Side-chain preferences of a minibinder against a Thermoprotei winged helix-turn-helix regulator

The most distinctive residue of this site was a tyrosine on one of the target's strands, which hydrogen-bonded to the binder's backbone. The target was a winged helix-turn-helix transcriptional regulator from Thermoprotei, and the binder was an 81-residue miniprotein that met it with two helices. None of these binders was made or assayed, so all structures and binding effects are predictions.

Target sequence: MSSLGIYIIDQGLSAEERVLSYLRVNPGATPREIADALGMSLTSVRIAINRLRELGQVIRSSRGGYVVRVSQDAVFNDYVHSTTQHPVSNDLLKIIDELVSKVSSLESRIERLESEVRLIKKSLPKMPTKRSASGDVDKFLSTLRLRGVMSVDEVRGLSLERPLDDYVSSGKVVIVGDLVVCPDFLNSFKSKFPIKVSDINSLSSEEVKLLEALVRTNQVYLFSGVEYRILD

Starting binder sequence: SAERARLREQVRENGRAFARVIRRYQRRADEIQAAGKNAPEKLRELKRAFKRELARFARRGRRLSMEVLRQAIRERDRAQS

Here is the predicted structure of the unmutated complex.
């Protein structure tokens, strides 16, 4: 929006919008103070205030003025808006389910980082191993691609050609909780969401393991007891 | 399955209990603002308390999400045996 657009929008504001904006800056203002400041009749200000009260946007102060209502929905929305989410959702059950992601976001980040550090410490290279072009099929990646998922413990027991950190940073694998996951398998599985609870019996054993890990790490939530959905 | 229906009801009850908490904290916020005295500090204290309640309901929701999944897995495994 250009500077001229700002002037045009301000000139087009309704009485309610003008009063509300004034009260945000001047909490406790009386109707007369608002009328004087905005150049509106006292009657017009009182009508605007009454409409704003009916909408739940302002409340009356005990001292006879008005304040912009602090909404607990706004506090809740601050939690929700810290992650990518669908912009039109006001479903209370969805908001509760999405808060699982927000409250545990730091916990999930810490757990993910701790898991990566443990893998890096276990996989620290001594000296670079020789690599031959004729024999360079990466057996770890081939096995992962075939199976879709492998546990971190299982991978820990392998002689990797590169530190696991190299695989993660290059995008060759993804860590989900205690699983090392093939990216193509993960993306294919994500395309199946939302997944109804009734449809879980049609998933493969590997997909069930992945779903459980995604729920455990707060990347997937249960909506209304009916279906699992991805948190972005 | 009767067990999945029971778990689904617990999920819904958690949502309803949370909705009651939201309404209670909204009434308290409105009272603090209407009174005006020390409203900014009292609202900050209320916001901290509300965040603790949110954390409690989110933990319960996660536990229920895992319980529903585990029940569905048991039913899947039973059907395949």

Each mutant was built on the best design up to that point, called the parent, and compared with it.

Mutant 1. When L54A was introduced into the starting design, predicted binding declined. Leu54, on binder helix 2, had only grazed the target's Tyr79 and Leu99, and the alanine version could not be placed reliably on the target. Such light contacts do not readily explain the loss. The starting design remained the parent.

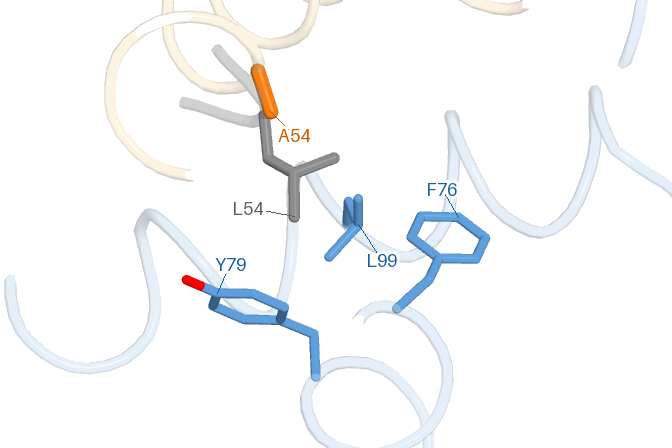
L54A near target Phe76, Tyr79 and Leu99, with the old side chain in gray, the new one in orange and the target's residues in blue. These views use one predicted model apiece and draw its polar contacts as dashes; only those that persist from model to model count as bonds in the text.

Mutant 2. After R8Q, the predicted affinity was far higher. Arg8, on binder helix 1, had rested against Gly225 in a target loop. Glutamine kept that contact and added a hydrogen bond to the glycine's backbone, probably because its shorter side chain put an amide at a suitable distance. Elsewhere, binder Arg12 picked up target Ser224, while binder Gln33 left target Ile59. This mutant became the parent.

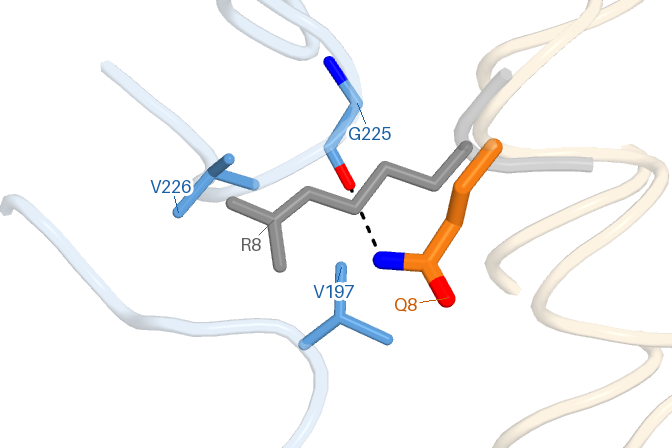
R8Q beside target Val197, Gly225 and Val226.

Mutant 3. With V68R applied, binding was predicted to be greatly reduced. Val68, on binder helix 2, had sat against the target's hydrophobic Val197 and Leu222. Arginine gave no trustworthy model of the complex, plausibly because a long, charged side chain is costly to bury in a greasy patch. Valine stayed.

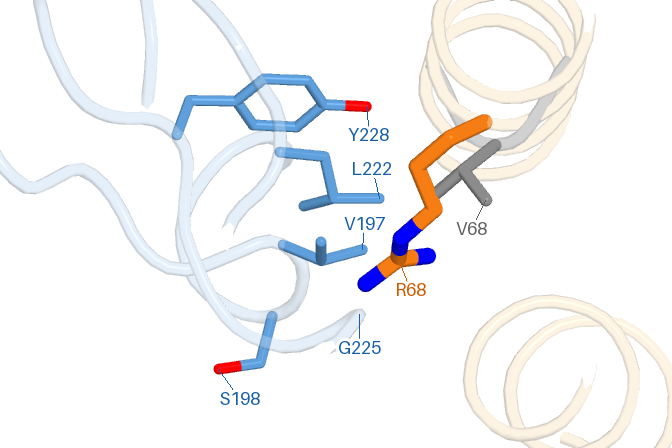
V68R with target Val197, Leu222 and Tyr228.

Mutant 4. The computed outcome for R76V, relative to the parent, was a large loss. Arg76, late in binder helix 2, had lain against target Asn201 and Val208 and hydrogen-bonded to the backbone of Leu203. Valine has neither that reach nor a side-chain donor, which may be why no dependable binding mode emerged. The swap was dropped.

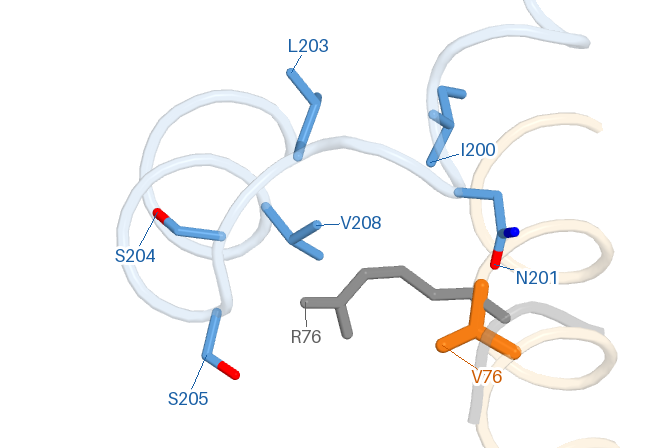
R76V with target Asn201, Leu203 and Val208.

Mutant 5. The pair K51M and R76W came out as strongly affinity-reducing in the prediction. On binder helix 2, Lys51 had touched target Tyr79, while Arg76 had engaged target Asn201, Leu203 and Val208. The new complex was too uncertain to read contacts from. Losing the arginine was a plausible cause, but the methionine's share could not be separated out. Neither swap was kept.

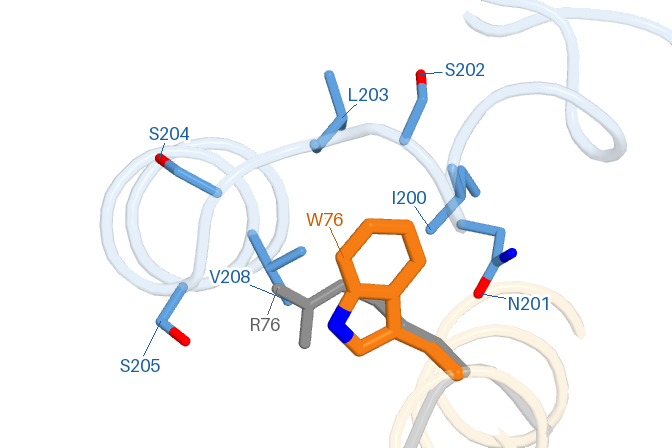
R76W with target Ile200, Asn201, Leu203 and Val208.

Mutant 6. In the presence of R76H, modelled binding appeared sharply diminished, and the binder found no convincing placement. Histidine can donate a hydrogen bond, but it is shorter than arginine and mostly neutral, so it may have been unable to replace the link to the target's Leu203 backbone. The parent kept Arg76.

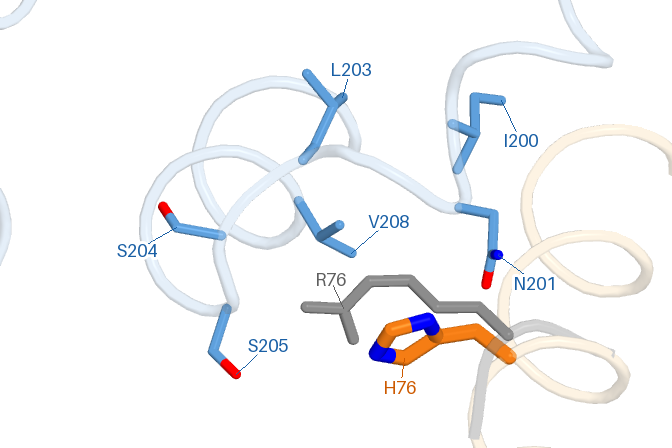
R76H near target Asn201, Leu203 and Val208.

Mutant 7. When R4L and R62H were introduced together, predicted binding improved. On binder helix 1, Leu4 met target Val197 as arginine had, now as a nonpolar partner. On helix 2, Arg62 had simply leaned on target Asn218, whereas His62 hydrogen-bonded to it and lay against target Arg216. The binder also shifted, bringing its Ser65 onto target Leu222. Either swap or both could have produced the gain, and both were carried forward.

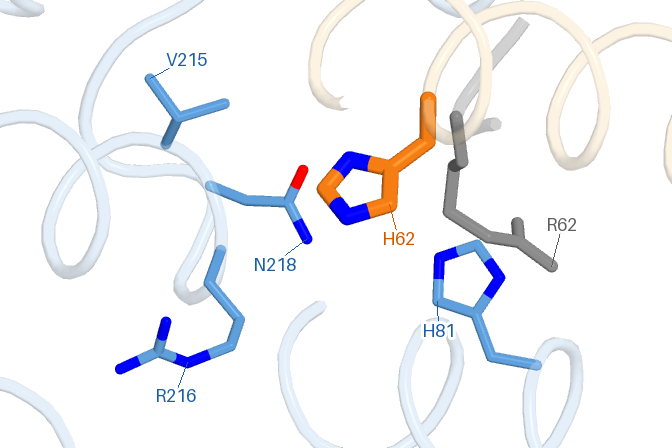
R62H with target Val215, Arg216 and Asn218.

Mutant 8. After R52L, the computed affinity was about the same. Neither arginine nor leucine at this position on binder helix 2 made a lasting contact, so the target presumably had little way to sense the change. The parent was retained.

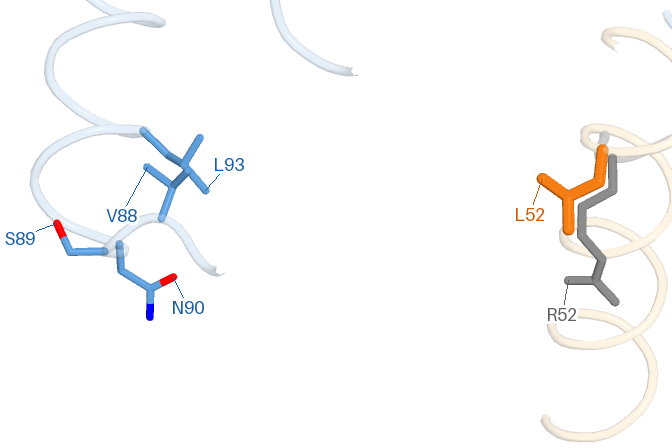
R52L with target Val88, Ser89, Asn90 and Leu93.

Mutant 9. With S65M applied, binding was expected to be much weaker. Ser65, on binder helix 2, had fitted against target Leu222 while its backbone hydrogen-bonded to target Tyr228, the strand tyrosine mentioned at the outset. Methionine yielded no reliable complex. The helix probably ran too close to the target here to admit a long side chain, and serine stayed.

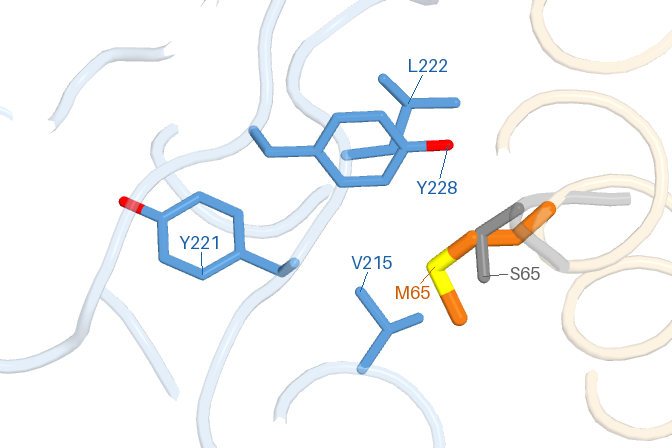
S65M among target Val215, Tyr221, Leu222 and Tyr228.

Mutant 10. Against the parent, the predicted outcome for H62Q was a loss. In a shifted complex, binder Gln62 hydrogen-bonded to the backbones of target Val215 and Arg216, but only touched Asn218, to which histidine had bonded. Binder Ser65 also came off target Leu222. The new bonds apparently did not make up for what the ring had provided, so His62 was kept.

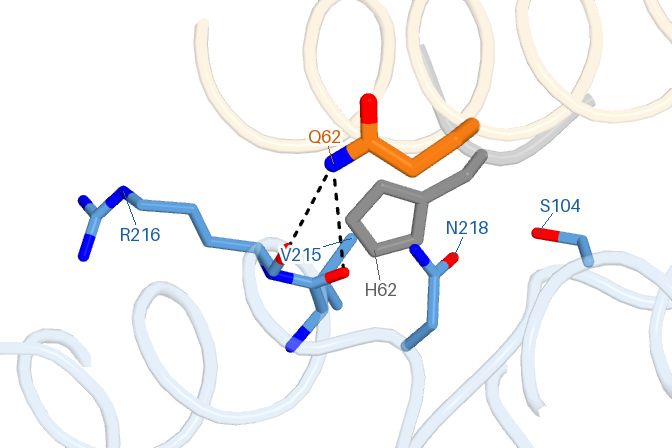
H62Q beside target Val215, Arg216 and Asn218.

Mutant 11. The pair I22T and R48E was computed to be roughly affinity-neutral. Ile22, on binder helix 1, had contacted target Arg18, Tyr22 and Leu38. Threonine held on to Arg18 and Leu38, and binder Phe18 took up the contact with Tyr22, perhaps compensating. Position 48, on helix 2, had no steady partner with either charge. Neither swap was adopted.

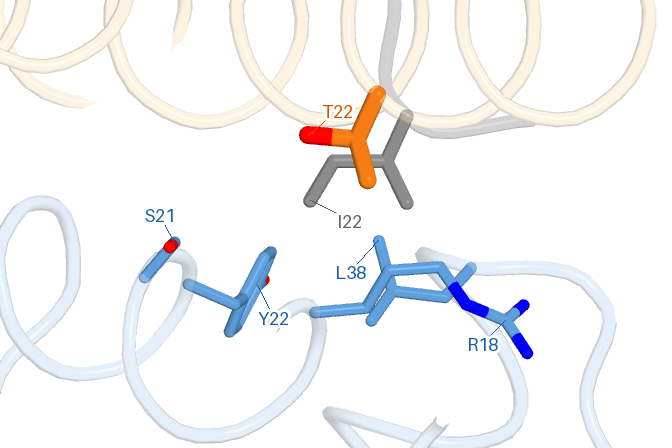
I22T with target Arg18, Ser21, Tyr22 and Leu38.

Mutant 12. In the presence of R76F, predicted binding appeared far weaker, and the model offered no credible arrangement. Phenylalanine has hydrophobic bulk, but its ring cannot supply the hydrogen bond that binder Arg76 made to the target's Leu203 backbone. Together with valine, tryptophan and histidine, it suggested a need for a long, flexible side chain with a donor at its tip. Arginine stayed.

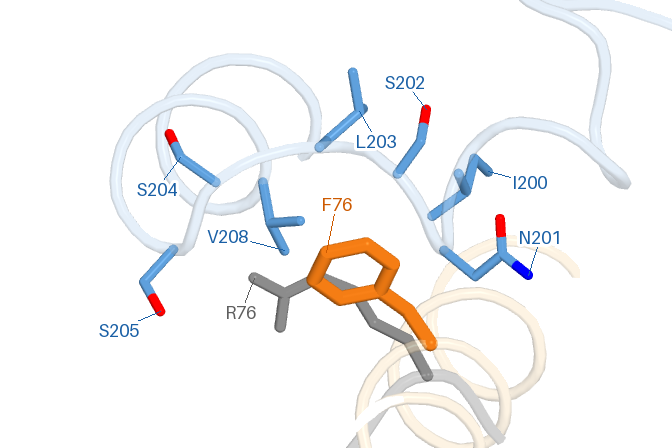
R76F among target Ile200, Asn201, Leu203 and Val208.

Mutant 13. When A19E was introduced into the parent, predicted binding held about steady. Ala19, on binder helix 1, had faced target Tyr22 and Ala37, whereas Glu19 lay against target Leu92 and Ile96 in a rearranged complex. Binder Phe18, Asp30 and Leu43 gained contacts with target Ile96, Ile59 and Val70, respectively, while binder Arg70 lost a salt bridge to target Glu212. These changes may have cancelled out, and the swap was left behind.

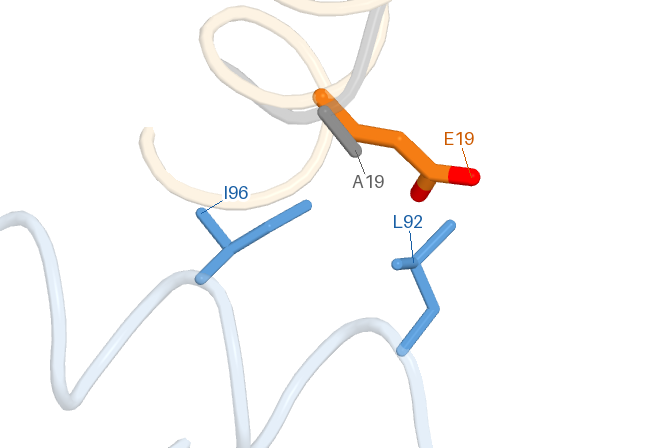
A19E beside target Leu92 and Ile96.

Mutant 14. After I22V, the modelled affinity was essentially unchanged. As the complex shifted, the smaller side chain gave up target Arg18, Tyr22 and Leu38 and merely brushed Ile96. Binder Phe18, Gln33 and Ala58 gained target Ile96, Ile59 and Val100, respectively. This stretch of helix 1 seemed able to trade one surface for another at little cost. The parent kept Ile22.

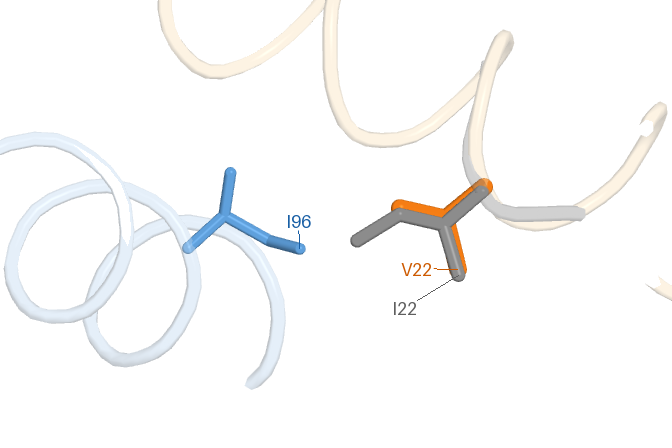
I22V near target Ile96.

Mutant 15. With Q8Y applied, predicted binding was heavily reduced. Binder Tyr8 still touched target Gly225 but lacked glutamine's hydrogen bond to its backbone. The binder moved: its Val11 and Ser65 left target Leu222, and its Arg12 lost a bond to the backbone of target Ser224. New contacts from binder Phe18, Ala19 and Arg76 to target Ile96, Leu92 and Ile200 evidently did not compensate. As with arginine here, merely touching the loop seemed a poor substitute for bonding to it. Gln8 stayed.

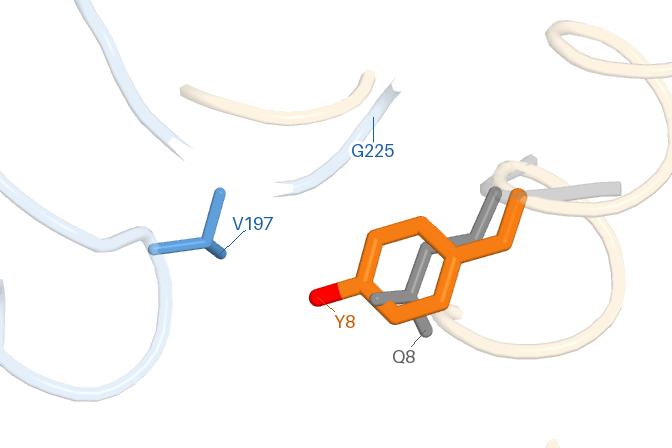
Q8Y with target Val197 and Gly225.

Mutant 16. The predicted outcome for L54E, compared with the parent, was a large gain. In this parent, binder Leu54 lay against Ser21 and Arg24 on a target helix. Glutamate hydrogen-bonded to the serine and formed a salt bridge with the arginine, polar pairings that neither leucine nor alanine could offer and the likely source of the gain. In the accompanying shift, binder Phe18 reached target Tyr22 and binder His62 bonded to the backbone of target Arg216, although binder Lys51 came close to the like-charged Arg24. This mutant became the parent.

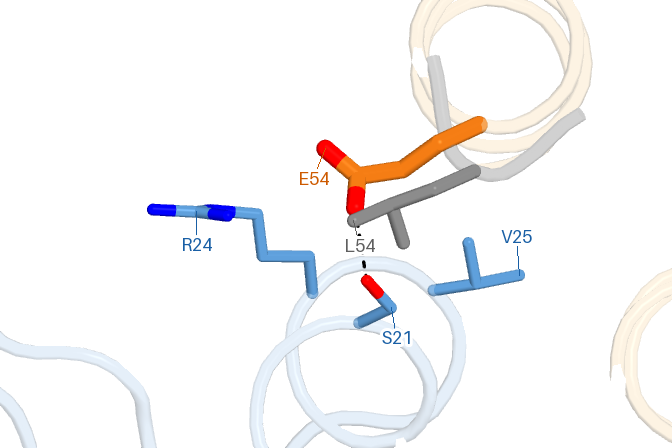
L54E with target Ser21, Arg24 and Val25.

Mutant 17. The swap Q33K was predicted to be about affinity-neutral. Gln33, on binder helix 1, had by now only skimmed the target's loop residues Gln11 and Gly12, and lysine skimmed just Gln11. Binder His62 lost its bond to the target's Arg216 backbone without evident cost. Position 33 was probably too peripheral to matter much, and the parent was retained.

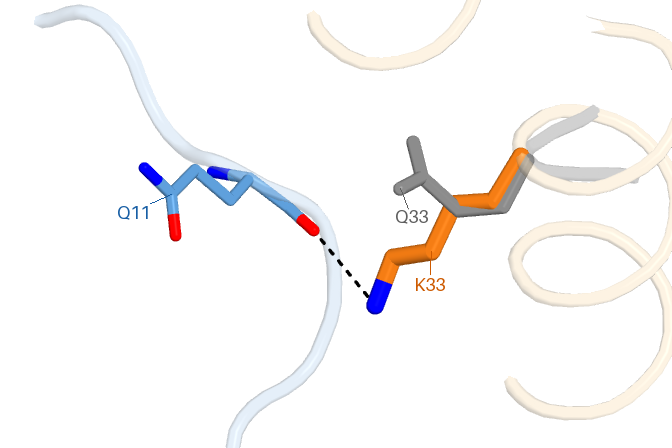
Q33K near target Gln11.

The best design overall was mutant 16, which carried R4L, R8Q, L54E and R62H. It was predicted to bind far better than the starting design, and its interface was modelled with confidence.

Final binder sequence: SAELARLQEQVRENGRAFARVIRRYQRRADEIQAAGKNAPEKLRELKRAFKREEARFARRGHRLSMEVLRQAIRERDRAQS

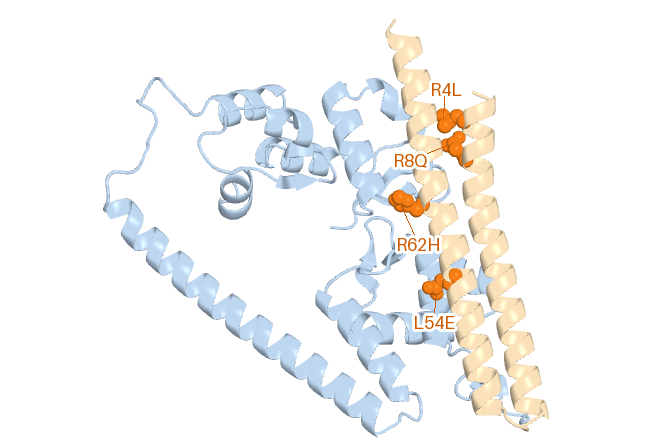
The whole final complex, with the target in pale blue, the binder in pale orange and the side chains that differ from the start as orange spheres.

For a binder to this target, the predictions favored a helix lying close against Tyr228 and the hydrophobic surface around it. That meant a small residue at binder position 65 and a compact nonpolar one at 68, facing target Leu222 and Val197. Binder Met66, Leu69, Ala72 and Ile73 extended this face, though they were never varied.

Around that core, the predictions favored polar side chains of matching reach: glutamine at binder position 8 for the target's Gly225 backbone, arginine at 76 for its Leu203 backbone, glutamate at 54 for its Ser21 and Arg24, and histidine over glutamine at 62 for its Asn218. Binder Leu4 was a reasonable partner for target Val197 but was never tried alone, and binder positions 19, 22, 33, 48 and 52 tolerated the swaps made there. The changes to avoid, going by the models, were a long side chain at 65, a large charged one at 68, tyrosine at 8, alanine at 54, and a short or aromatic replacement for Arg76.